Target, a TusA family sulfurtransferase from the FCB group: MEIKMTLDCKGLSCPMPMMKVAKAMKELNVGEVLEMFGTDPGTKTDLPNWCEKTGNQLIECTDLEGGITKMLIQKA

Starting antibody Fv, numbered sequentially along each chain: VH: QVQLVQSGGGVVQPRRSLRLSCAASGFTGSDELTHWVRQAPGKGLEWVAVIDYEEDEQYYADSVKGRFTVSRDNSKNTLYLQMNSLRAEDTSVYYCARQEENEGDEEEESYFQMTWGQGTLVTVSS VL: QPVLTQPPSASGSPGQRVTISCSGSSSNDWVWSINWYQQLPGTAPKLLIYSEDNRSSGVPDRFSGSKSGTSASLAISGLQSEDEAVYYCAAADFVNLEAGVFGGGTKLTVL

Backbone model:
């Protein structure tokens, strides 16, 4: 799976990780994948819900070391 | 305790510029957000802009995009709102508001709090 | 721009319980991050409730928040004369990239 864009959202607080994701997804074409790294626990709830509402697909949500979460989102 | 002291307001003619300042004291962390919120006389609150501590992200309300710019000088613990091309409808009391949160740990509860400045009146009038 | 709808006014007598609603449009993703603010006459706003139901530091427990579907509510029990203020809900708008869209405010009168 090819990553089109990677976002660093580590250290950002709600609502900024979601703001940054929503902004970046406007620049992607259908089928392209966004990778995001973050540390805000609220985003683990908000991003799946945002994907459901917008039709974009959450491909992966993985907890990494240091409280970091990696998420992959495919543009629909 | 964080305290925000605002300055820079006043009466200004349309199409002119003004810079508001918001000086902070008592900052203890680097993960805070600062919002600018305005209130036209007799009206409700309107969100204007937000900036993060590192100045990596800035977002603006549509009503001010392209005219207003948020910035900060962390060496002075001061936030700025540069207002260009001012219009009569920009007449408002402008508040800066600092958002802080702490996730908490085994020995401390998490918290979320907002500190507001006292407000600065900007009047745009011919 | 998304609209957060609040009743323009509410009232109650001392000691009673009052609720203030905040409703959004069904086409907006903002519903799960509602904050509530109190603005006393002539003062800056104050955060009461964040993330739907969490009280900010120093806020009495007679203030509470809840969410159901696309609506949020602020409840004030044991109403006191100093609760007379304007109350605002606010949420992020991820479509238009606005971090704090405010409702129109509800003026609470204590009779």
């Amino acid at each position: 799976m090819e990553i089109k864009m990677t976002l660093d959202c580590k250290g950002l607080s709600c609502p900024m990780p979601m703001m940054k994701v929503a902004k970046a997804m406007k620049e992607l074409n259908v089928g392209e994948v966004l990778e995001m790294f973050g540390t805000d626990p609220g985003t683990k709830t908000d991003l799946p819900n945002w994907c459901e509402k917008t039709g974009n697909q959450l491909i992966e949500c993985t907890d990494l070391e240091g409280g970091i979460t990696k998420m992959l989102i495919q543009k629909a | 305790q964080v305290q925000l002291v605002q300055s820079g307001g006043g009466v200004v003619q349309p199409r002119r510029s003004l810079r508001l300042s918001c000086a902070a004291s008592g900052f203890t962390g680097s993960d805070e957000l600062t919002h600018w919120v305005r209130q036209a006389p007799g009206k409700g609150l309107e969100w204007v802009a937000v900036i993060d501590y590192e100045e990596d992200e800035q977002y603006y309300a549509d009503s001010v995009k392209g005219r207003f710019t948020v910035s900060r000088d962390n060496s002075k613990n001061t936030l700025y709102l540069q207002m260009n091309s001012l219009r009569a409808e920009d007449t408002s009391v402008y508040y800066c508001a600092r958002q802080e949160e702490n996730e908490g740990d085994e020995e401390e509860e998490s918290y979320f709090q907002m500190t507001w400045g006292q407000g600065t009146l900007v009047t745009v009038s011919s | 721009q998304p609209v957060l709808t609040q009743p323009p006014s509410a009232s109650g007598s001392p000691g009673q319980r009052v609720t203030i609603s905040c409703s959004g449009s069904s086409s907006n993703d903002w519903v799960w991050s509602i904050n509530w603010y109190q603005q006393l006459p002539g003062t800056a706003p104050k955060l009461l409730i964040y993330s739907e139901d969490n009280r900010s530091s120093g806020v009495p427990d007679r203030f509470s928040g809840s969410k159901s579907g696309t609506s949020a509510s602020l409840a004030i029990s044991g109403l006191q004369s100093e609760d007379e203020a304007v109350y605002y809900c606010a949420a992020a708008d991820f479509v238009n990239l606005e971090a704090g869209v405010f409702g129109g405010g509800t003026k609470l009168t204590v009779l």

All structures and outcomes here were computed, not measured, with each design judged at its predicted interface.

## Round 1

Heavy E55R replaced a CDR-H2 glutamate that had no steady target contact. With it applied, predicted binding went down. The arginine hydrogen-bonded to the backbone of target Lys10 and touched Leu12, but heavy Glu57 left target Met16. Positive charge may sit poorly near target Lys20. The starting design remained the baseline.

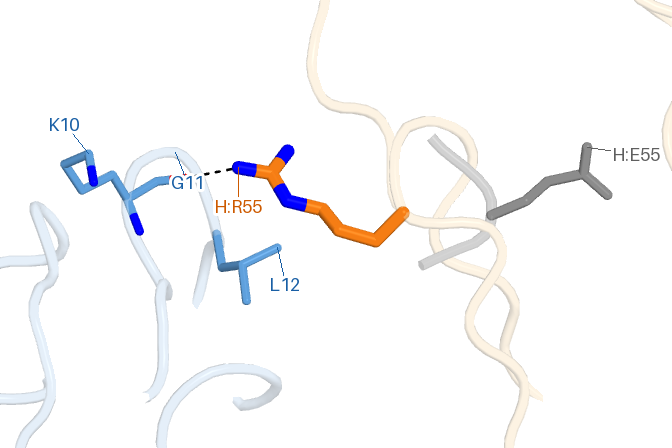
Heavy E55R near target Lys10 and Leu12, with the old side chain gray, the new one orange and target residues blue. Each close-up shows one of several predicted models, with close polar atoms joined by dashes; the text counts only contacts that most of the models share.

## Round 2

Light L97V shortened a CDR-L3 leucine lying against target Met19, Ala22 and Lys23. The predicted effect on binding was negative. Valine missed Lys23, and light Ala92 lost target Pro15 as neighboring contacts shifted. Leucine probably fitted this helix face better, and it stayed.

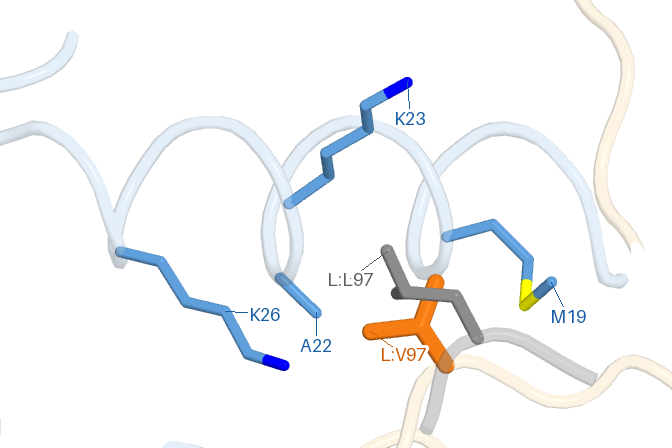
Light L97V beside target Met19, Ala22 and Lys23.

## Round 3

Light F94Y added a hydroxyl to a CDR-L3 ring nestled among target Pro15, Met18, Met19 and Trp50. It appeared beneficial to predicted binding. Tyrosine kept those contacts and hydrogen-bonded to target Asp46, while light Trp30 gained target Asn49. The hydroxyl likely suited the polar rim of this hydrophobic patch. This design became the baseline.

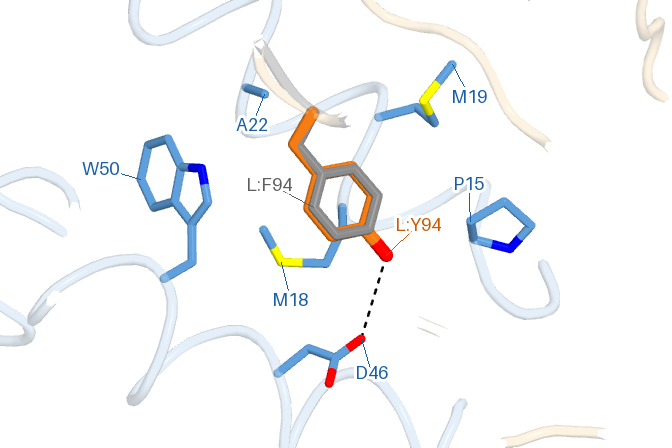
Light F94Y among target Pro15, Met18, Met19, Asp46 and Trp50.

## Round 4

Heavy E57D + heavy E101N + light Y94F changed, respectively, a salt-bridge partner of target Lys20 and Lys23, a CDR-H3 hydrogen-bond partner of target Ser13, and the new tyrosine. Predicted binding fell sharply. Heavy Asn101 kept Ser13, but heavy Asp57 bridged only Lys20 and light Phe94 lost the Asp46 bond. Either loss could have contributed, and the set was dropped.

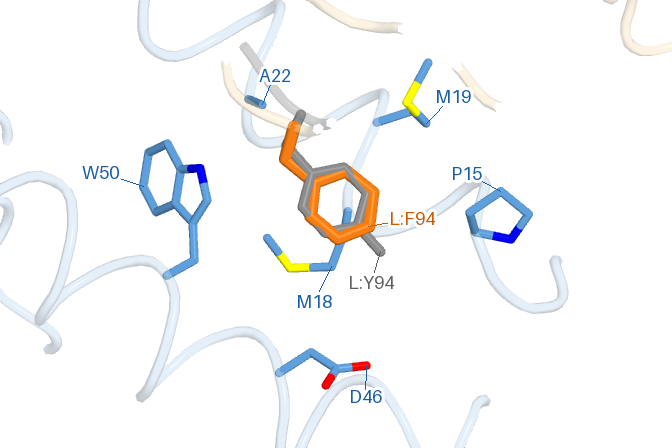
Light Y94F near target Met19, Asp46 and Trp50.

## Round 5

Light S33G removed a CDR-L1 side chain that hydrogen-bonded to target Asp46. Its modelled effect on binding was negative. Glycine made no lasting contact, presumably leaving the aspartate short of a partner. The baseline stood.

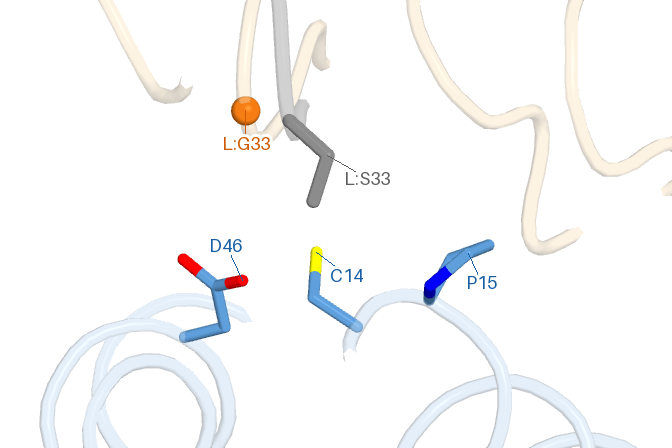
Light S33G near target Cys14 and Asp46.

## Round 6

Light S51N enlarged a CDR-L2 serine that grazed target Cys14. It appeared detrimental to computed binding. Asparagine found no steady partner, light Trp30 lost target Asn49, and light Trp32 lost target Asp46. The extra bulk may have nudged CDR-L1, and serine was retained.

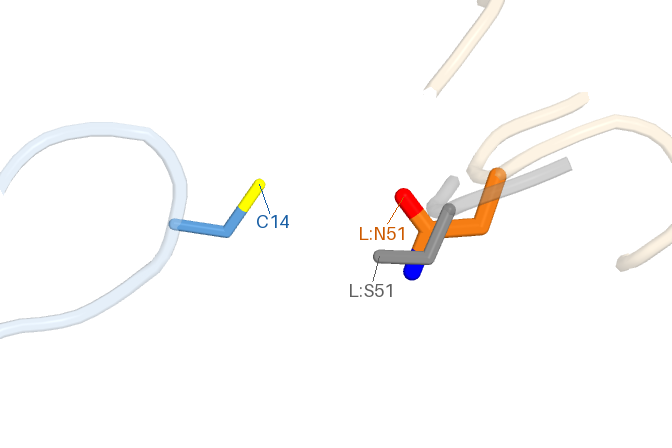
Light S51N near target Cys14.

## Round 7

Light W30G + S33R + E98S replaced a tryptophan resting against target Asn49 and Lys53, the serine bonded to Asp46, and a glutamate brushing Met19. Predicted binding went down. Light Arg33 formed a salt bridge with Asp46, but light Gly30 made no steady contact, light Trp32 came away, and heavy Glu101 lost its bond to target Ser13. These losses plausibly outweighed the bridge. None of the edits was adopted.

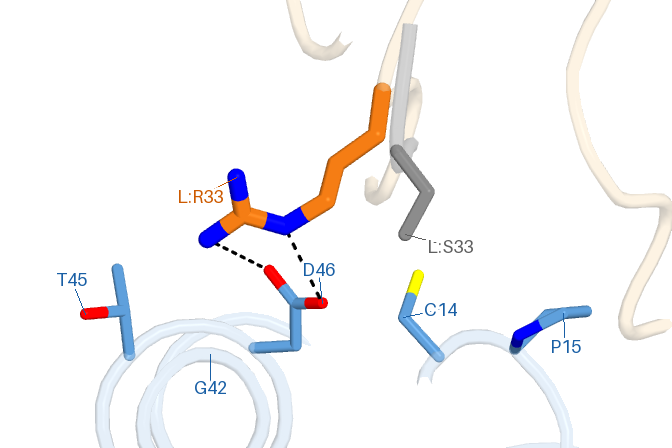
Light S33R near target Gly42, Thr45 and Asp46.

## Round 8

Light S33W + A92L + Y94F altered both hydrogen-bond partners of target Asp46 and an alanine touching Pro15. The predicted effect on binding was strongly negative. The antibody could not be placed reliably, so any explanation, such as crowding by the larger side chains, was a guess. The baseline was unchanged.

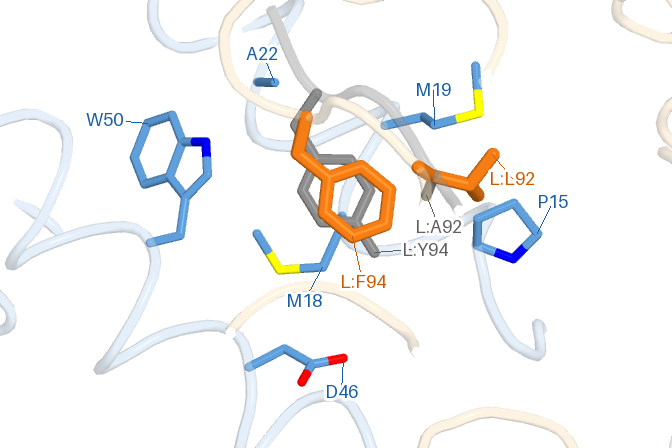
Light Y94F and A92L near target Pro15, Met19 and Trp50.

## Round 9

Light S51F put a ring where serine had skimmed target Cys14. It appeared detrimental to predicted binding. Phenylalanine settled against Cys14, but light Trp30 and Trp32 lost contacts along the target helix spanning Asp46 to Lys53. Bulk again seemed to disturb CDR-L1, and the edit was discarded.

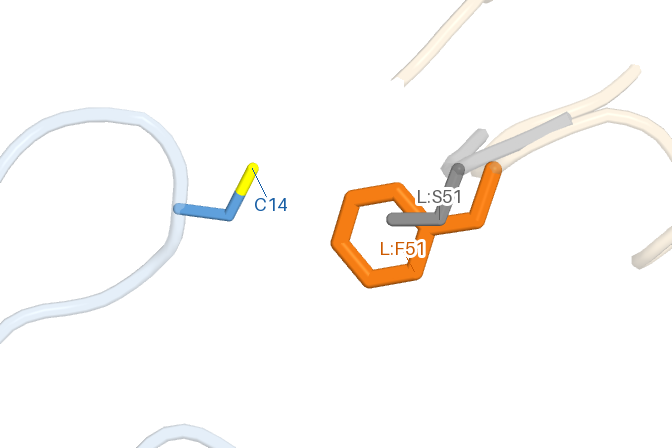
Light S51F beside target Cys14.

## Round 10

Light S33K exchanged the serine bonded to target Asp46 for a long, positive side chain. Predicted binding stayed about flat. Lysine only brushed target Gly42 and Asp46, forming no salt bridge, and heavy Glu101, light Trp30 and light Trp32 lost contacts. Attraction to the aspartate may have offset these losses. The baseline kept serine.

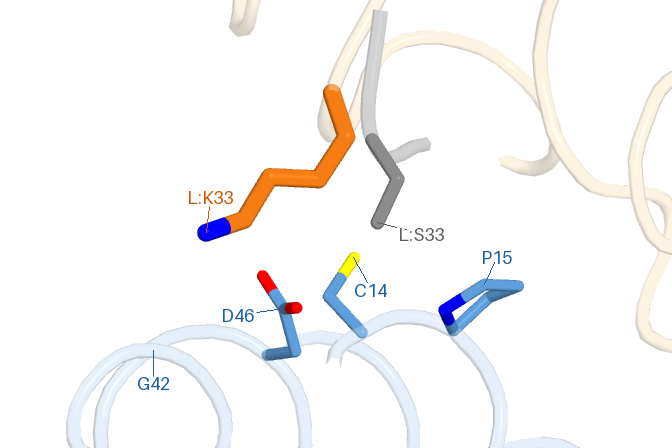
Light S33K near target Gly42 and Asp46.

## Round 11

Light E98Q neutralized a CDR-L3 glutamate in marginal contact with target Met19. The computed effect on binding was negative, and the edit was dropped. Glutamine touched Met19 just as faintly, so the contacts did not explain the result.

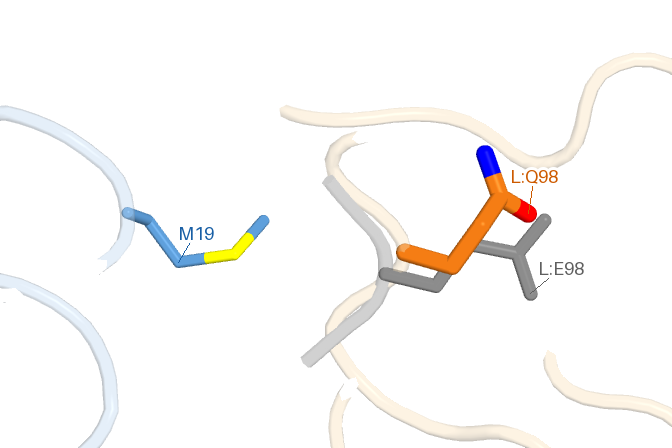
Light E98Q near target Met19.

## Round 12

Light S51Y placed tyrosine where serine had lightly met target Cys14. It appeared detrimental to modelled binding. The ring reached target Cys14 and Gly42, and nearby residues gained contacts with Asp46, but light Trp30 left the target and heavy Glu101 lost its bond to target Ser13. The site apparently had little spare room, so serine stayed.

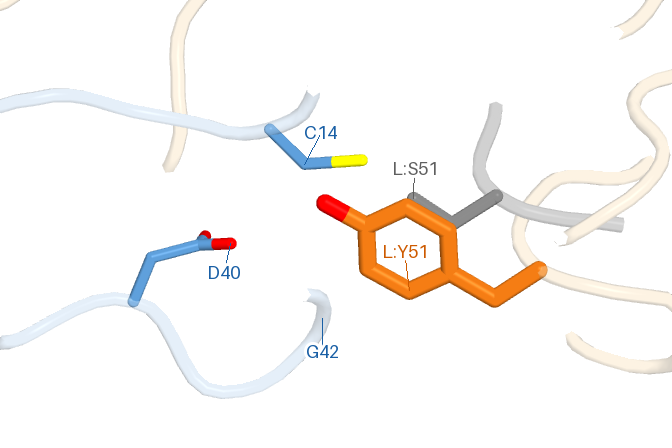
Light S51Y near target Cys14, Asp40 and Gly42.

## Round 13

Heavy D31N + heavy Y59G + light L97M changed an aspartate touching target Gly11, a tyrosine covering Met16, Met19 and Lys23, and the leucine against Met19, Ala22 and Lys23. Predicted binding dropped steeply, and no trustworthy arrangement of the complex emerged. Loss of the ring was a plausible but unisolated cause. The set was rejected.

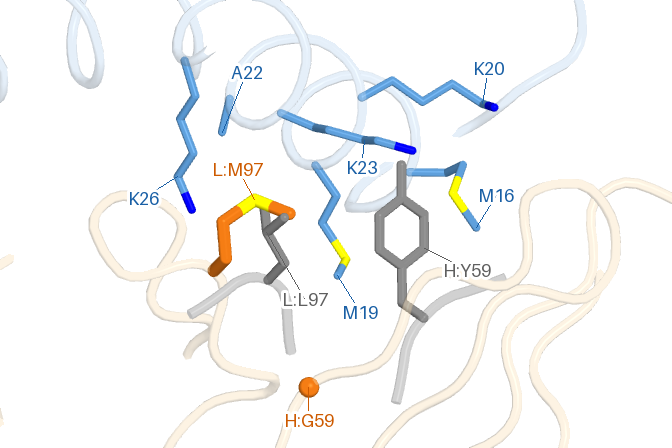
Light L97M and heavy Y59G near target Met16, Met19 and Lys23.

## Round 14

Heavy E103D + light S33G + light L97I altered a glutamate against target Pro41, the serine bonded to Asp46, and the leucine beside Ala22. The predicted effect on binding was strongly negative. Light Ile97 kept leucine's contacts and added target Lys26, but heavy Asp103 and light Gly33 held nothing steadily, and light Tyr94 lost target Trp50. S33G, unfavorable alone, probably contributed. The baseline stood.

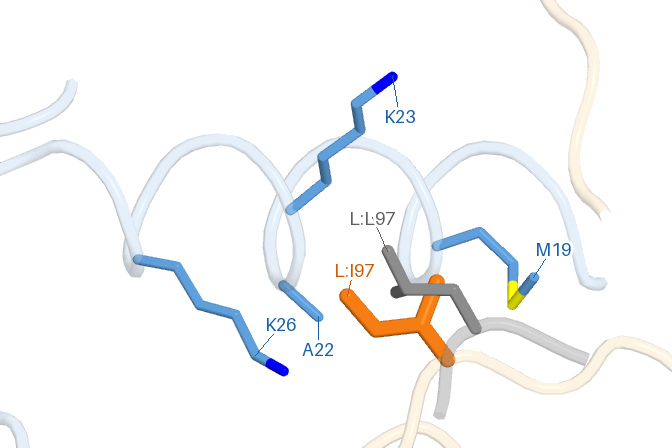
Light L97I along target Met19, Ala22, Lys23 and Lys26.

## Round 15

Light V95L enlarged a CDR-L3 residue whose backbone hydrogen-bonded to target Lys26. It appeared detrimental to predicted binding. That bond survived, while light Trp30 lost target Lys53, perhaps through a small loop shift. Valine was kept.

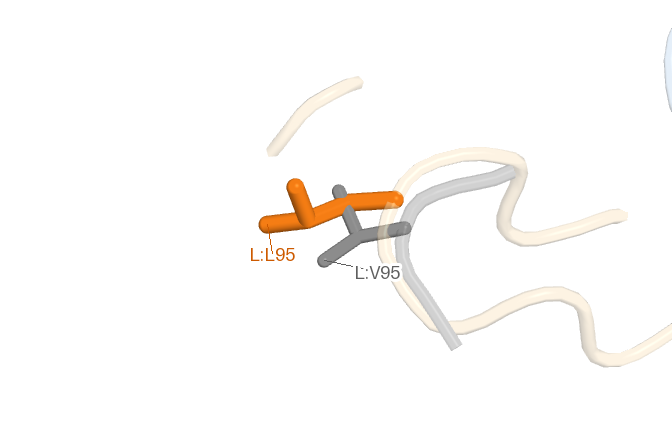
Light V95L, with no target residue close enough to be drawn.

## Round 16

Heavy Y59S removed the CDR-H2 ring lying across target Met16, Met19 and Lys23. Predicted binding went far down. Serine scarcely reached Met19, and light Trp32 lost target Asp46. The flexible methionines likely needed a broad surface to rest against, so tyrosine remained.

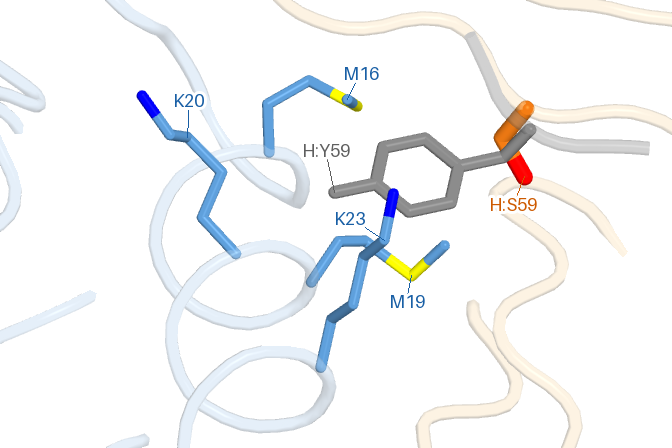
Heavy Y59S near target Met16, Met19 and Lys23.

## Round 17

Light E98M made the glutamate at the fringe of target Met19 hydrophobic. The modelled effect on binding was strongly negative. Methionine gained no contact, and light Trp30 lost target Asn49, which hardly explained so large a drop. Given the glutamine result, negative charge may have mattered near this lysine-rich target helix. Glutamate stayed.

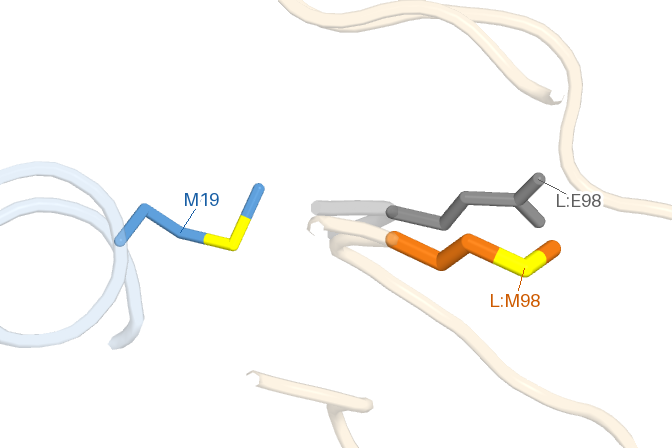
Light E98M near target Met19.

## Round 18

Heavy E101N + light S33R + light A92P replaced a glutamate bonded to target Ser13 but close to the like-charged Asp40, the serine bonded to Asp46, and the alanine touching Pro15. The set appeared beneficial to predicted binding and became the baseline.

Heavy Asn101 hydrogen-bonded to target Ser13 and the Cys14 backbone. Light Arg33 formed a salt bridge with target Asp46, bonded to the Gly42 backbone and leaned on Cys14. Light Pro92 kept target Pro15, though heavy Val50 lost target Met16. Better charge matching was a likely reason, but no edit was isolated, and E101N and S33R had each appeared in an unfavorable set.

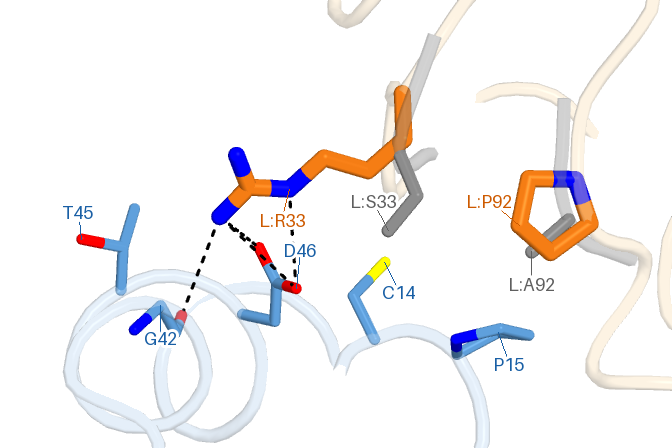
Light S33R and A92P near target Cys14, Pro15, Gly42 and Asp46.

## The best design

The last baseline was the best overall, carrying heavy E101N and light S33R + A92P + F94Y. It had a confidently modelled interface and far better predicted binding than the start.

Final sequence: VH: QVQLVQSGGGVVQPRRSLRLSCAASGFTGSDELTHWVRQAPGKGLEWVAVIDYEEDEQYYADSVKGRFTVSRDNSKNTLYLQMNSLRAEDTSVYYCARQENNEGDEEEESYFQMTWGQGTLVTVSS VL: QPVLTQPPSASGSPGQRVTISCSGSSSNDWVWRINWYQQLPGTAPKLLIYSEDNRSSGVPDRFSGSKSGTSASLAISGLQSEDEAVYYCAAPDYVNLEAGVFGGGTKLTVL

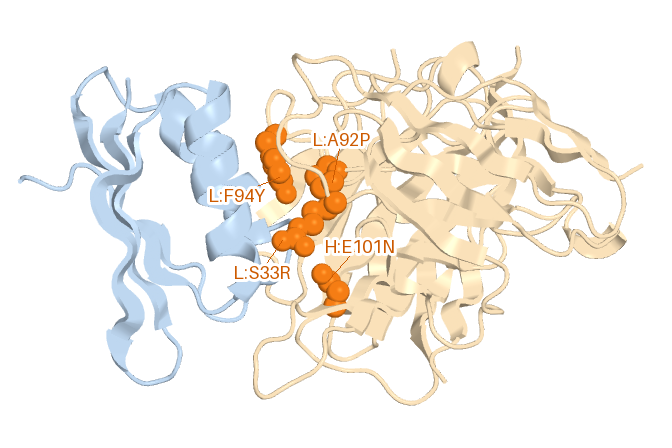
The final complex, with the target pale blue, the binder pale orange and side chains that differ from the start as orange spheres.

## What the predictions favored

The predictions favored aromatic and hydrophobic cover for the target surface running from Pro15 through Met16 and Met19 to Lys23. That meant a ring at heavy 59, leucine at light 97 and tyrosine at light 94, although this tyrosine's bond to target Asp46 was not evident in the final model.

Around that core, they favored matching charges: glutamate at heavy 57 facing target Lys20 and, as a set, arginine at light 33 for target Asp46, neutral asparagine at heavy 101 near target Asp40, and proline at light 92 against target Pro15.

They argued against shrinking heavy 59 or light 97, glycine at light 33, added bulk at light 51 or 95, arginine at heavy 55, and loss of the acid at light 98. A new contact was generally a poor trade when neighboring residues lost theirs.